The starting design is a 121-residue nanobody that sits against a thioredoxin family protein from Pseudomonas, covering a loop and the helix that follows it. Structures and outcomes here are computed rather than measured, with each binding change reflecting how a structure predictor rates that variant's interface.

Target sequence: MPIRDVSEAEFNRAMHLLGMPALLYVWAPWCAPCRLFSPIYQQTVTPFPGVAAFRINAASAPQIQTALNLATVPAVLAFNRDGKETGRFIGLKNGQQLHEWVLAHLTTPAPPSPR

Starting nanobody, numbered sequentially rather than by an antibody scheme: DVQLQESGGGSVQAGGSLTLSCTASGLTSGTFFIGWYRQAPGKERELIATITWDGKADYKDSVQGRFIITRDNTGDNTKSTVTLQMNRLKPEDTAVYYCNTYDIRRRKDTWGQGTRVTVSS

Co-folded model of the target and the binder:
Amino acid sequence: MPIRDVSEAEFNRAMHLLGMPALLYVWAPWCAPCRLFSPIYQQTVTPFPGVAAFRINAASAPQIQTALNLATVPAVLAFNRDGKETGRFIGLKNGQQLHEWVLAHLTTPAPPSPR
Amino acid sequence: DVQLQESGGGSVQAGGSLTLSCTASGLTSGTFFIGWYRQAPGKERELIATITWDGKADYKDSVQGRFIITRDNTGDNTKSTVTLQMNRLKPEDTAVYYCNTYDIRRRKDTWGQGTRVTVSS
């Protein structure tokens, strides 16, 4: 799936309507490890079928770190098809580590939907 | 203004070593990093190593264990000299090497002019 660059508002709208698992990568241009991780995220996540992949630039979304309770970047958050967060990490992963993490968190059962 | 200048490029046979330097001035205290990128002929510029103001180094997997990035620790956070020690060089390391930082005041990257490295088999 192609990775979408989103604003905070675009991400929030997408999560209410999506109906599929999602990943959100939070980065910033002043973040040194983000410079190494951004191509890893692109290359590793793009081939995954059935996942909506997003990234958000904290320089253009100044509230995003507070809204997600993130102390630092880079960070990746996983969400189930109901828009509930199922996991996150902060910091660098290599391609194999990221691949394994995505598999583990996209196969995590969603919480039961309320009726 | 942030200014960067590279030096130390040259030609070496495979297995050899080279040391590159990047002199930087006008840095923003406490938030800067220096990155080394390289661009092989016909390829995109790629990041290979970074070092932060407090000395934390990170590497692309392709150079991990062969390249060592270090900086002087002078206490003057607006200036730095960053060194890239390149060991066990391979023909695939042939490229123009650039140092880079993000200029927070101007909200854009700043680049040096580049220094050429050629590794012969």

The nanobody's Phe33, in CDR1, lies against the target's Trp30, Ala32 and Arg35, while framework Leu47 meets Arg35 and Leu36. From CDR3, Tyr102 and Ile104 rest on Trp30, and Asp109 forms a salt bridge with Arg35. Every swap below is in the nanobody, and each candidate is compared with the reference, the best design so far.

The first candidate, Tyr102Ile, replaces a CDR3 ring that touches the target's Pro29 and Trp30. It is expected to be a much weaker binder. No reliable pose emerges, perhaps because a short, branched side chain cannot cover the same surface.

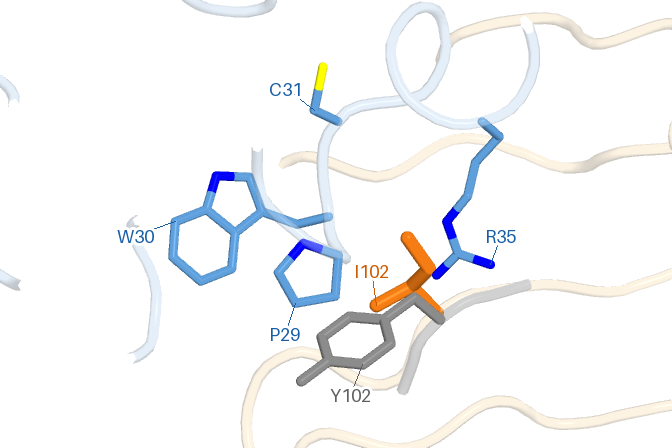
Tyr102Ile overlaid on the reference pose, with the old side chain gray, the new one orange, and target Pro29, Trp30, Cys31 and Arg35 blue. The close-ups each come from a single predicted structure, whose polar contacts are dashed; a bond that most other predictions lack is treated as absent in the text.

Asp58Ile changes a CDR2 residue that only grazes the target's Leu36 and Leu92. The prediction is a stronger binder, and it becomes the reference. Ile58 settles against both leucines, which plausibly prefer a hydrocarbon neighbor to a charge. The pose also shifts: the nanobody's Phe32 reaches target Thr72, while Phe33 and Asp109 let go of target Arg35.

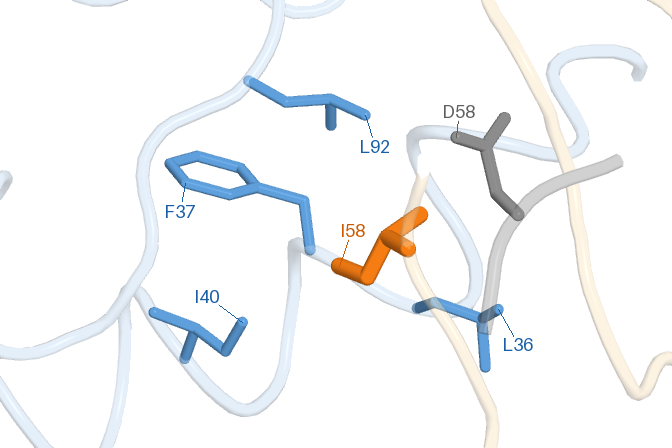
Asp58Ile beside target Leu36, Phe37, Ile40 and Leu92.

Phe33Asn alters the CDR1 ring that now spans the target's Trp30, Cys31, Ala32 and Pro33. Binding is predicted to be much weaker. The nanobody has no dependable placement, suggesting that this pose relies on the ring's broad contact.

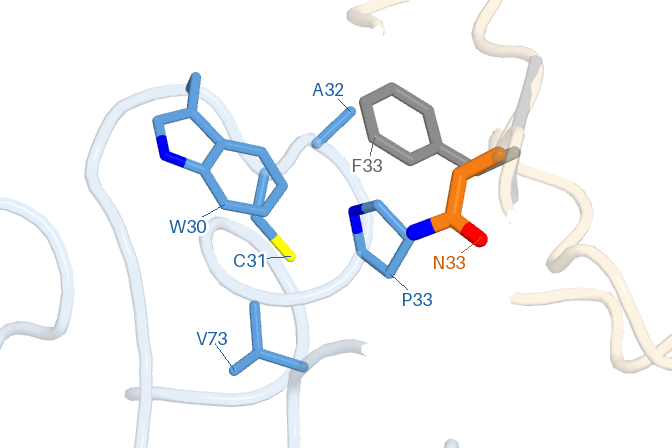
Phe33Asn overlaid on the reference pose, near target Trp30 through Pro33.

Next is Ile104Tyr, where the CDR3 isoleucine touches target Trp30 and Thr72. This candidate is expected to bind far more weakly. It yields no trustworthy pose, possibly because tyrosine is too bulky for that space in the current arrangement.

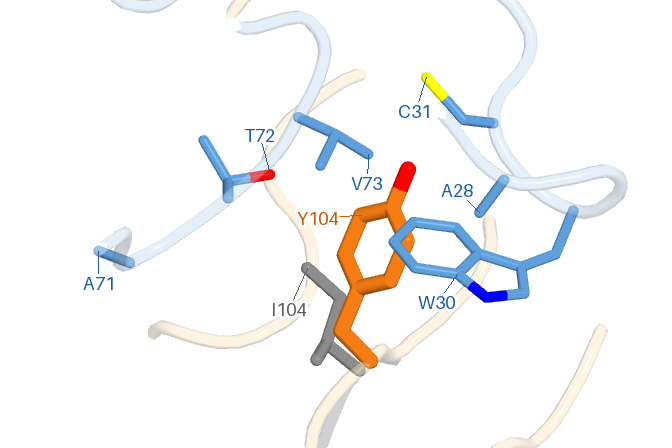
Ile104Tyr overlaid on the reference pose, near target Trp30, Ala71 and Thr72.

Tyr102Val revisits the tyrosine resting on the target's Trp30. A much weaker binder is predicted, with no convincing pose. Like isoleucine, valine probably lacks the ring's reach and flat face.

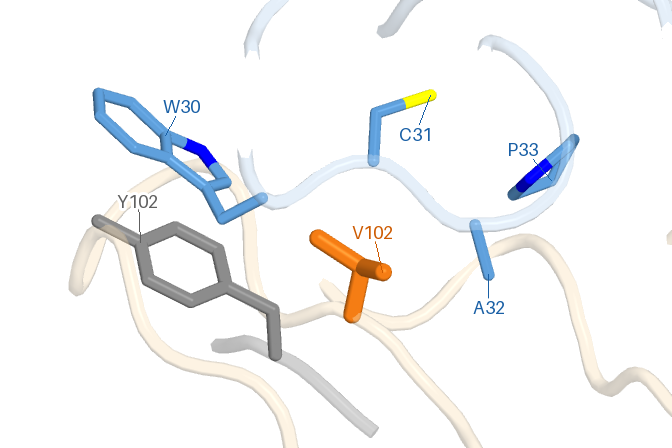
Tyr102Val with target Trp30, Cys31, Ala32 and Pro33.

Phe32Trp enlarges a CDR1 side chain lying against target Ala71 and Thr72. Predicted binding falls sharply. The complex is too uncertain to read contacts from, though the larger ring may not fit there.

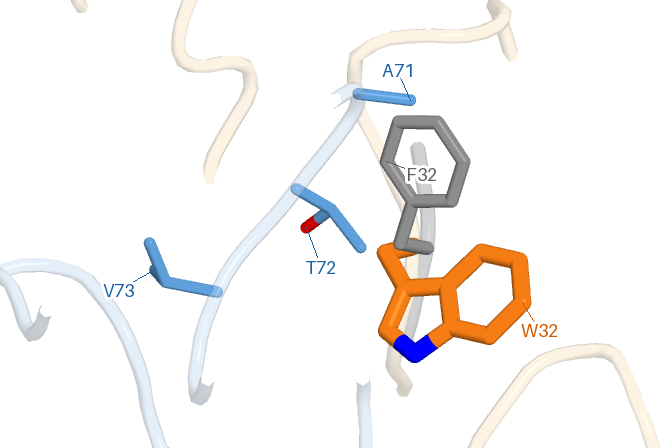
Phe32Trp overlaid on the reference pose, beside target Ala71, Thr72 and Val73.

In CDR2, Trp53Arg replaces a ring that leans on the target's Thr72, Ile90 and Gly91. The result is expected to be a far weaker binder. Its placement is unresolved, and a flexible, charged side chain may be a poor substitute while this position faces a largely uncharged patch.

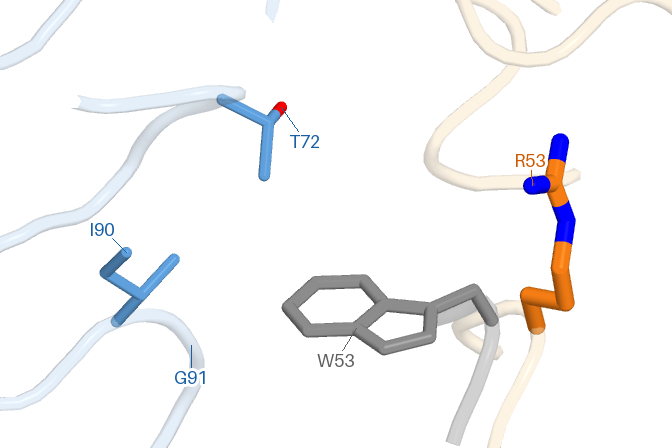
Trp53Arg overlaid on the reference pose, beside target Thr72, Ile90 and Gly91.

Phe33Gly removes the side chain covering target Trp30 through Pro33. Modelled binding is much weaker, again without a settled pose. Glycine leaves nothing to fill the space and may also loosen CDR1.

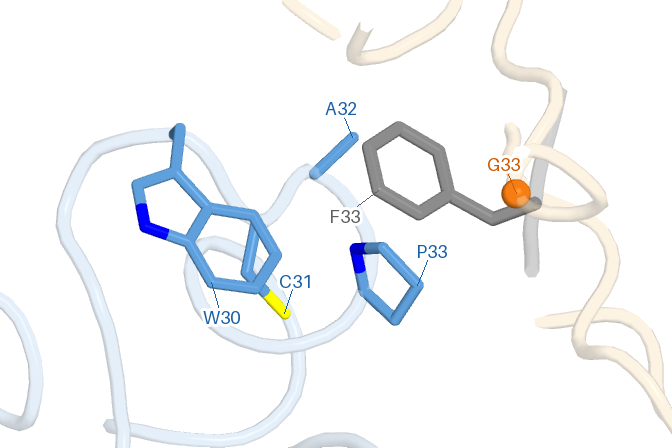
Phe33Gly overlaid on the reference pose, near target Trp30 through Pro33.

One candidate combines Phe32Asn, Tyr102Ile and Ile104Leu. The old residues touch the target at Ala71 and Thr72, at Trp30, and at Trp30 and Thr72, respectively. A far weaker binder is expected, and no clear pose forms. Tyr102Ile was damaging alone in the starting design, but the three effects cannot be separated here.

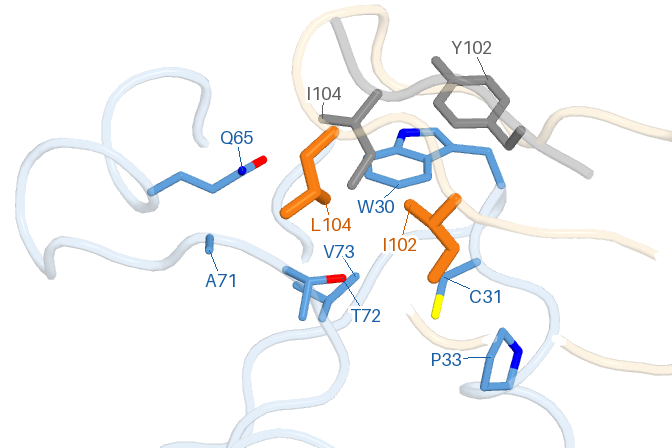
Ile104Leu and Tyr102Ile near target Trp30, Cys31, Pro33 and Thr72.

Phe32Lys, Ile58Tyr and Arg107Glu also arrive together. Phe32 touches target Ala71 and Thr72, Ile58 touches target Leu36 and Leu92, and Arg107 in CDR3 has no lasting contact. This candidate is expected to be a stronger binder and takes over as the reference with all three swaps.

The pose moves again. Lys32 lies against the target's Trp30, Tyr58 covers its Ala32, Pro33 and Leu92, and Glu107 stays clear. The nanobody's Phe33 and Asp109 regain target Arg35. Broader packing at 58 and the restored salt bridge could both help, though no single swap can take the credit.

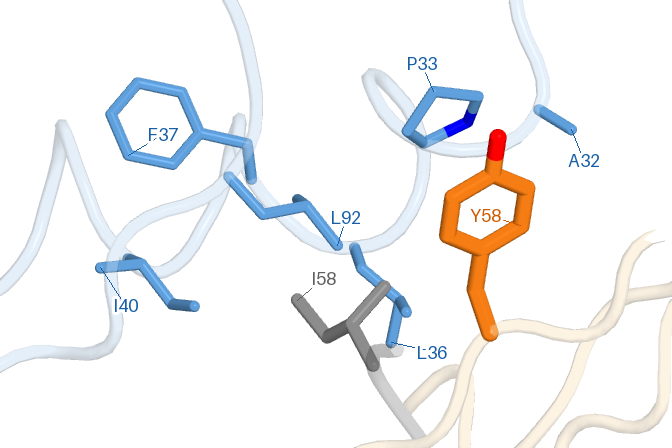
Ile58Tyr with target Ala32, Pro33, Leu36 and Leu92.

Tyr58Asp, Arg106Ala and Glu107Arg change the ring on target Ala32, Pro33 and Leu92, plus two CDR3 residues with no steady partner. The prediction is much weaker binding. Asp58 touches only target Leu36, Ala106 makes no stable contact, and Arg107 brushes target Ala59. The nanobody's Thr50 and Ile104 also lose their hold on target Ala32 and Trp30. Putting a charge back on the nonpolar patch is a likely contributor, although it is not isolated.

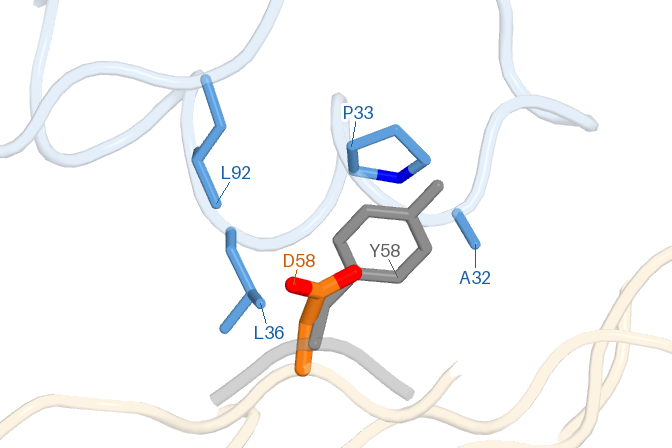
Tyr58Asp with target Ala32, Pro33, Leu36 and Leu92.

Ile104Tyr returns on the current reference, where the isoleucine touches only target Trp30. This time a stronger binder is expected, and the swap is kept. Tyr104 covers the target's Pro29 and Trp30, while the nanobody's Tyr102 leaves those residues for target Arg35 and its Phe33 gains target Cys31. Aromatic rings stack well on proline and tryptophan, and the changed pose probably offers room that was missing before.

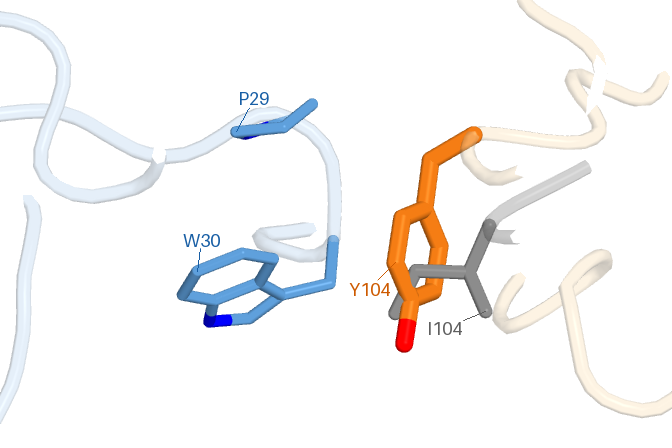
Ile104Tyr beside target Pro29 and Trp30.

Tyr58Lys, Tyr59Asp and Tyr104Arg exchange three tyrosines for charged residues. Tyr58 rests on target Ala32 and Pro33, Tyr59 skims target Leu36 and Leu92, and Tyr104 covers target Pro29 and Trp30. The combination is expected to be a much weaker binder. Lys58 moves to the leucines, Asp59 loses touch, and Arg104 keeps only Trp30. A hydrogen bond from the nanobody's Asp61 to target Asn94 also disappears. Together, the charges seem to suit these mostly nonpolar surfaces less well than the rings.

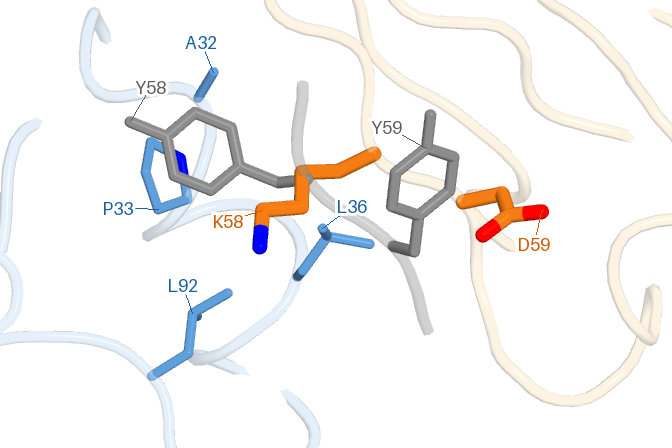
Tyr58Lys and Tyr59Asp near target Ala32, Pro33, Leu36 and Leu92.

Another trio is Phe33Asn, Thr52Asp and Trp53Arg. Phe33 now touches the target's Trp30, Cys31, Ala32 and Arg35, Thr52 in CDR2 grazes target Ala32, and Trp53 no longer has a steady contact. Predicted binding is about the same, so the reference stays. Asn33 hydrogen bonds to the backbone of target Trp30 and touches Ala32, while Asp52 and Arg53 engage no more than their predecessors. The new bond may offset the lost ring, and position 53 seems to matter less once it is off the interface.

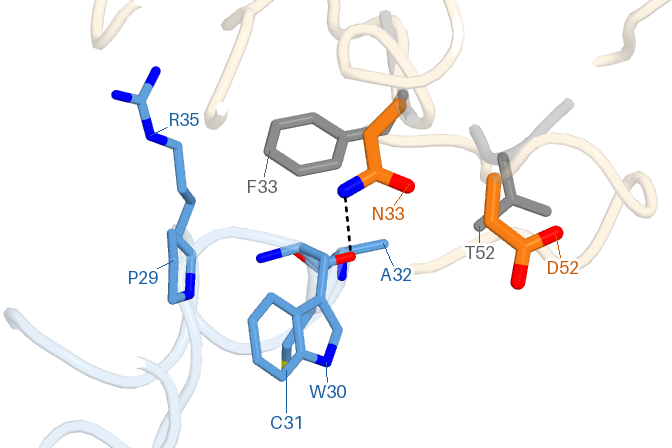
Phe33Asn and Thr52Asp near target Trp30, Cys31, Ala32 and Arg35.

Phe33Met puts a flexible chain in place of the ring on target Trp30, Cys31, Ala32 and Arg35. It is expected to be a weaker binder. Methionine reaches all the same residues, so the contacts alone do not explain the drop, though it may fit less snugly.

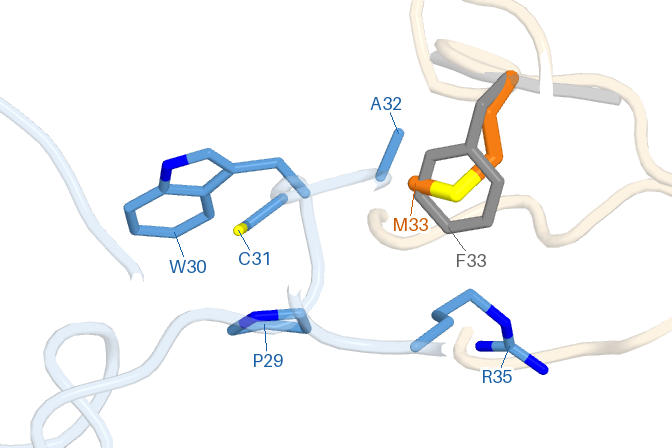
Phe33Met with target Pro29, Trp30, Cys31, Ala32 and Arg35.

Tyr102Glu changes the tyrosine now lying along the target's Arg35. Predicted binding drops steeply, even though Glu102 forms a salt bridge with that arginine. The nanobody's Asp109 already pairs with it, and another acid apparently cannot replace the ring's packing.

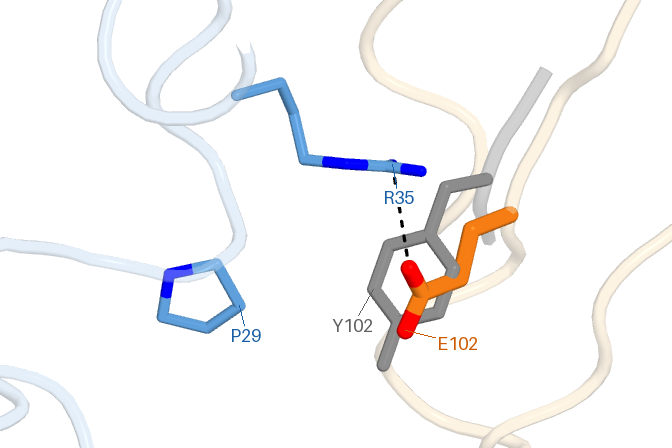
Tyr102Glu beside target Pro29 and Arg35.

Thr50Val trades a hydroxyl for a methyl on a CDR2 residue touching target Ala32. Expected binding is essentially unchanged, and the swap is not kept. Val50 adds contact with target Leu36, but the two similarly shaped side chains seem to serve equally well.

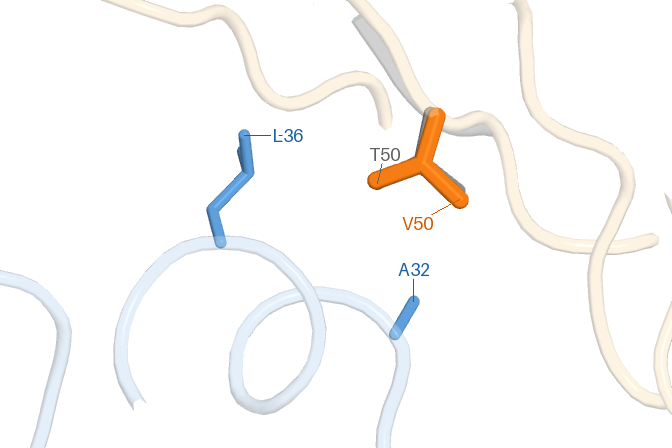
Thr50Val beside target Ala32 and Leu36.

Phe33Leu tries a branched side chain where the ring meets target Trp30, Cys31, Ala32 and Arg35. A much weaker binder is predicted. Leu33 retains only Ala32, and the nanobody's Lys32 loses target Trp30. Leucine seems to offer neither phenylalanine's coverage nor asparagine's hydrogen bond.

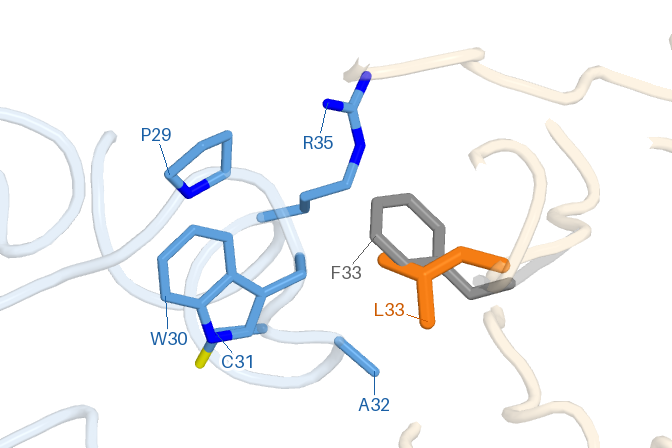
Phe33Leu with target Pro29, Trp30, Cys31, Ala32 and Arg35.

Phe33Trp places a larger ring at that same spot among target Trp30, Cys31, Ala32 and Arg35. It is expected to bind far more weakly. No credible pose results, which suggests the space is too tight for tryptophan.

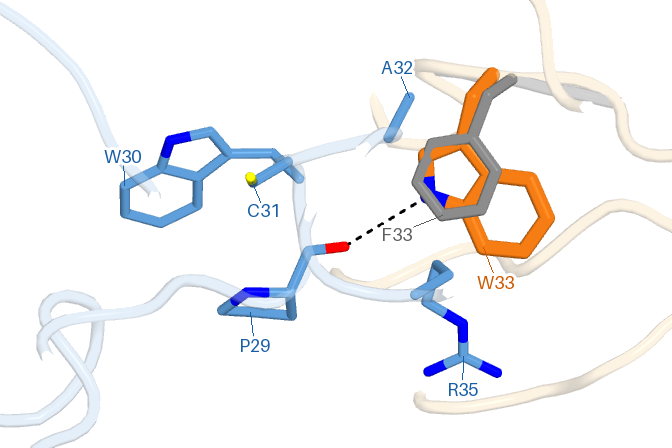
Phe33Trp overlaid on the reference pose, near target Trp30, Cys31, Ala32 and Arg35.

The best design overall carries Phe32Lys, Asp58Tyr, Ile104Tyr and Arg107Glu. It has a confidently modelled interface and is expected to be a much stronger binder than the starting nanobody.

Final sequence: DVQLQESGGGSVQAGGSLTLSCTASGLTSGTKFIGWYRQAPGKERELIATITWDGKAYYKDSVQGRFIITRDNTGDNTKSTVTLQMNRLKPEDTAVYYCNTYDYRREKDTWGQGTRVTVSS

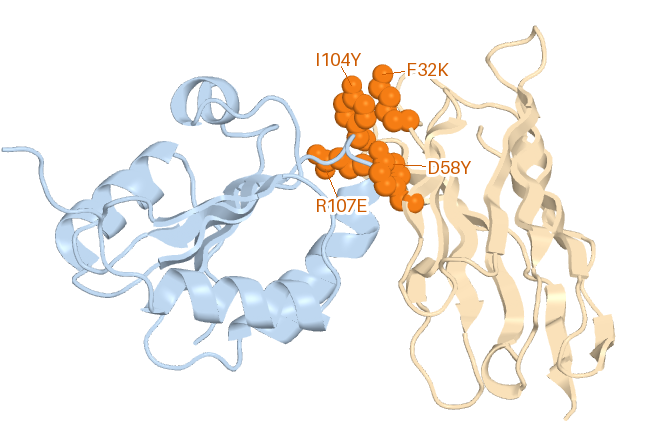
The final complex, with the target pale blue, the nanobody pale orange, and side chains that differ from the start as orange spheres.

For this target, the predictions favor aromatic cover over the stretch from Pro29 to Arg35. Nanobody position 33 does best with phenylalanine, although asparagine holds level in one combination where it bonds to the target's backbone. Position 102 favors tyrosine over every alternative tried. Position 104 favors tyrosine on the target's Pro29 and Trp30, provided the pose accommodates it, with the nanobody's Lys32 also flanking Trp30. Position 58 suits an uncharged, packing side chain, such as tyrosine over target Ala32 and Pro33, while position 50 accepts threonine or valine.

The framework adds to the modelled grip, with Leu47 against target Arg35 and Leu36, Tyr37 hydrogen bonding to target Arg35, and Asp61 to target Asn94. Asp109 in CDR3 supplies the salt bridge to Arg35.

The predictions argue against glycine, leucine, methionine or tryptophan at 33, against branched or acidic side chains at 102, and, less certainly, against charges at 58 and 104. They also favor judging each swap in its current pose, since the same change can have opposite effects once the nanobody shifts.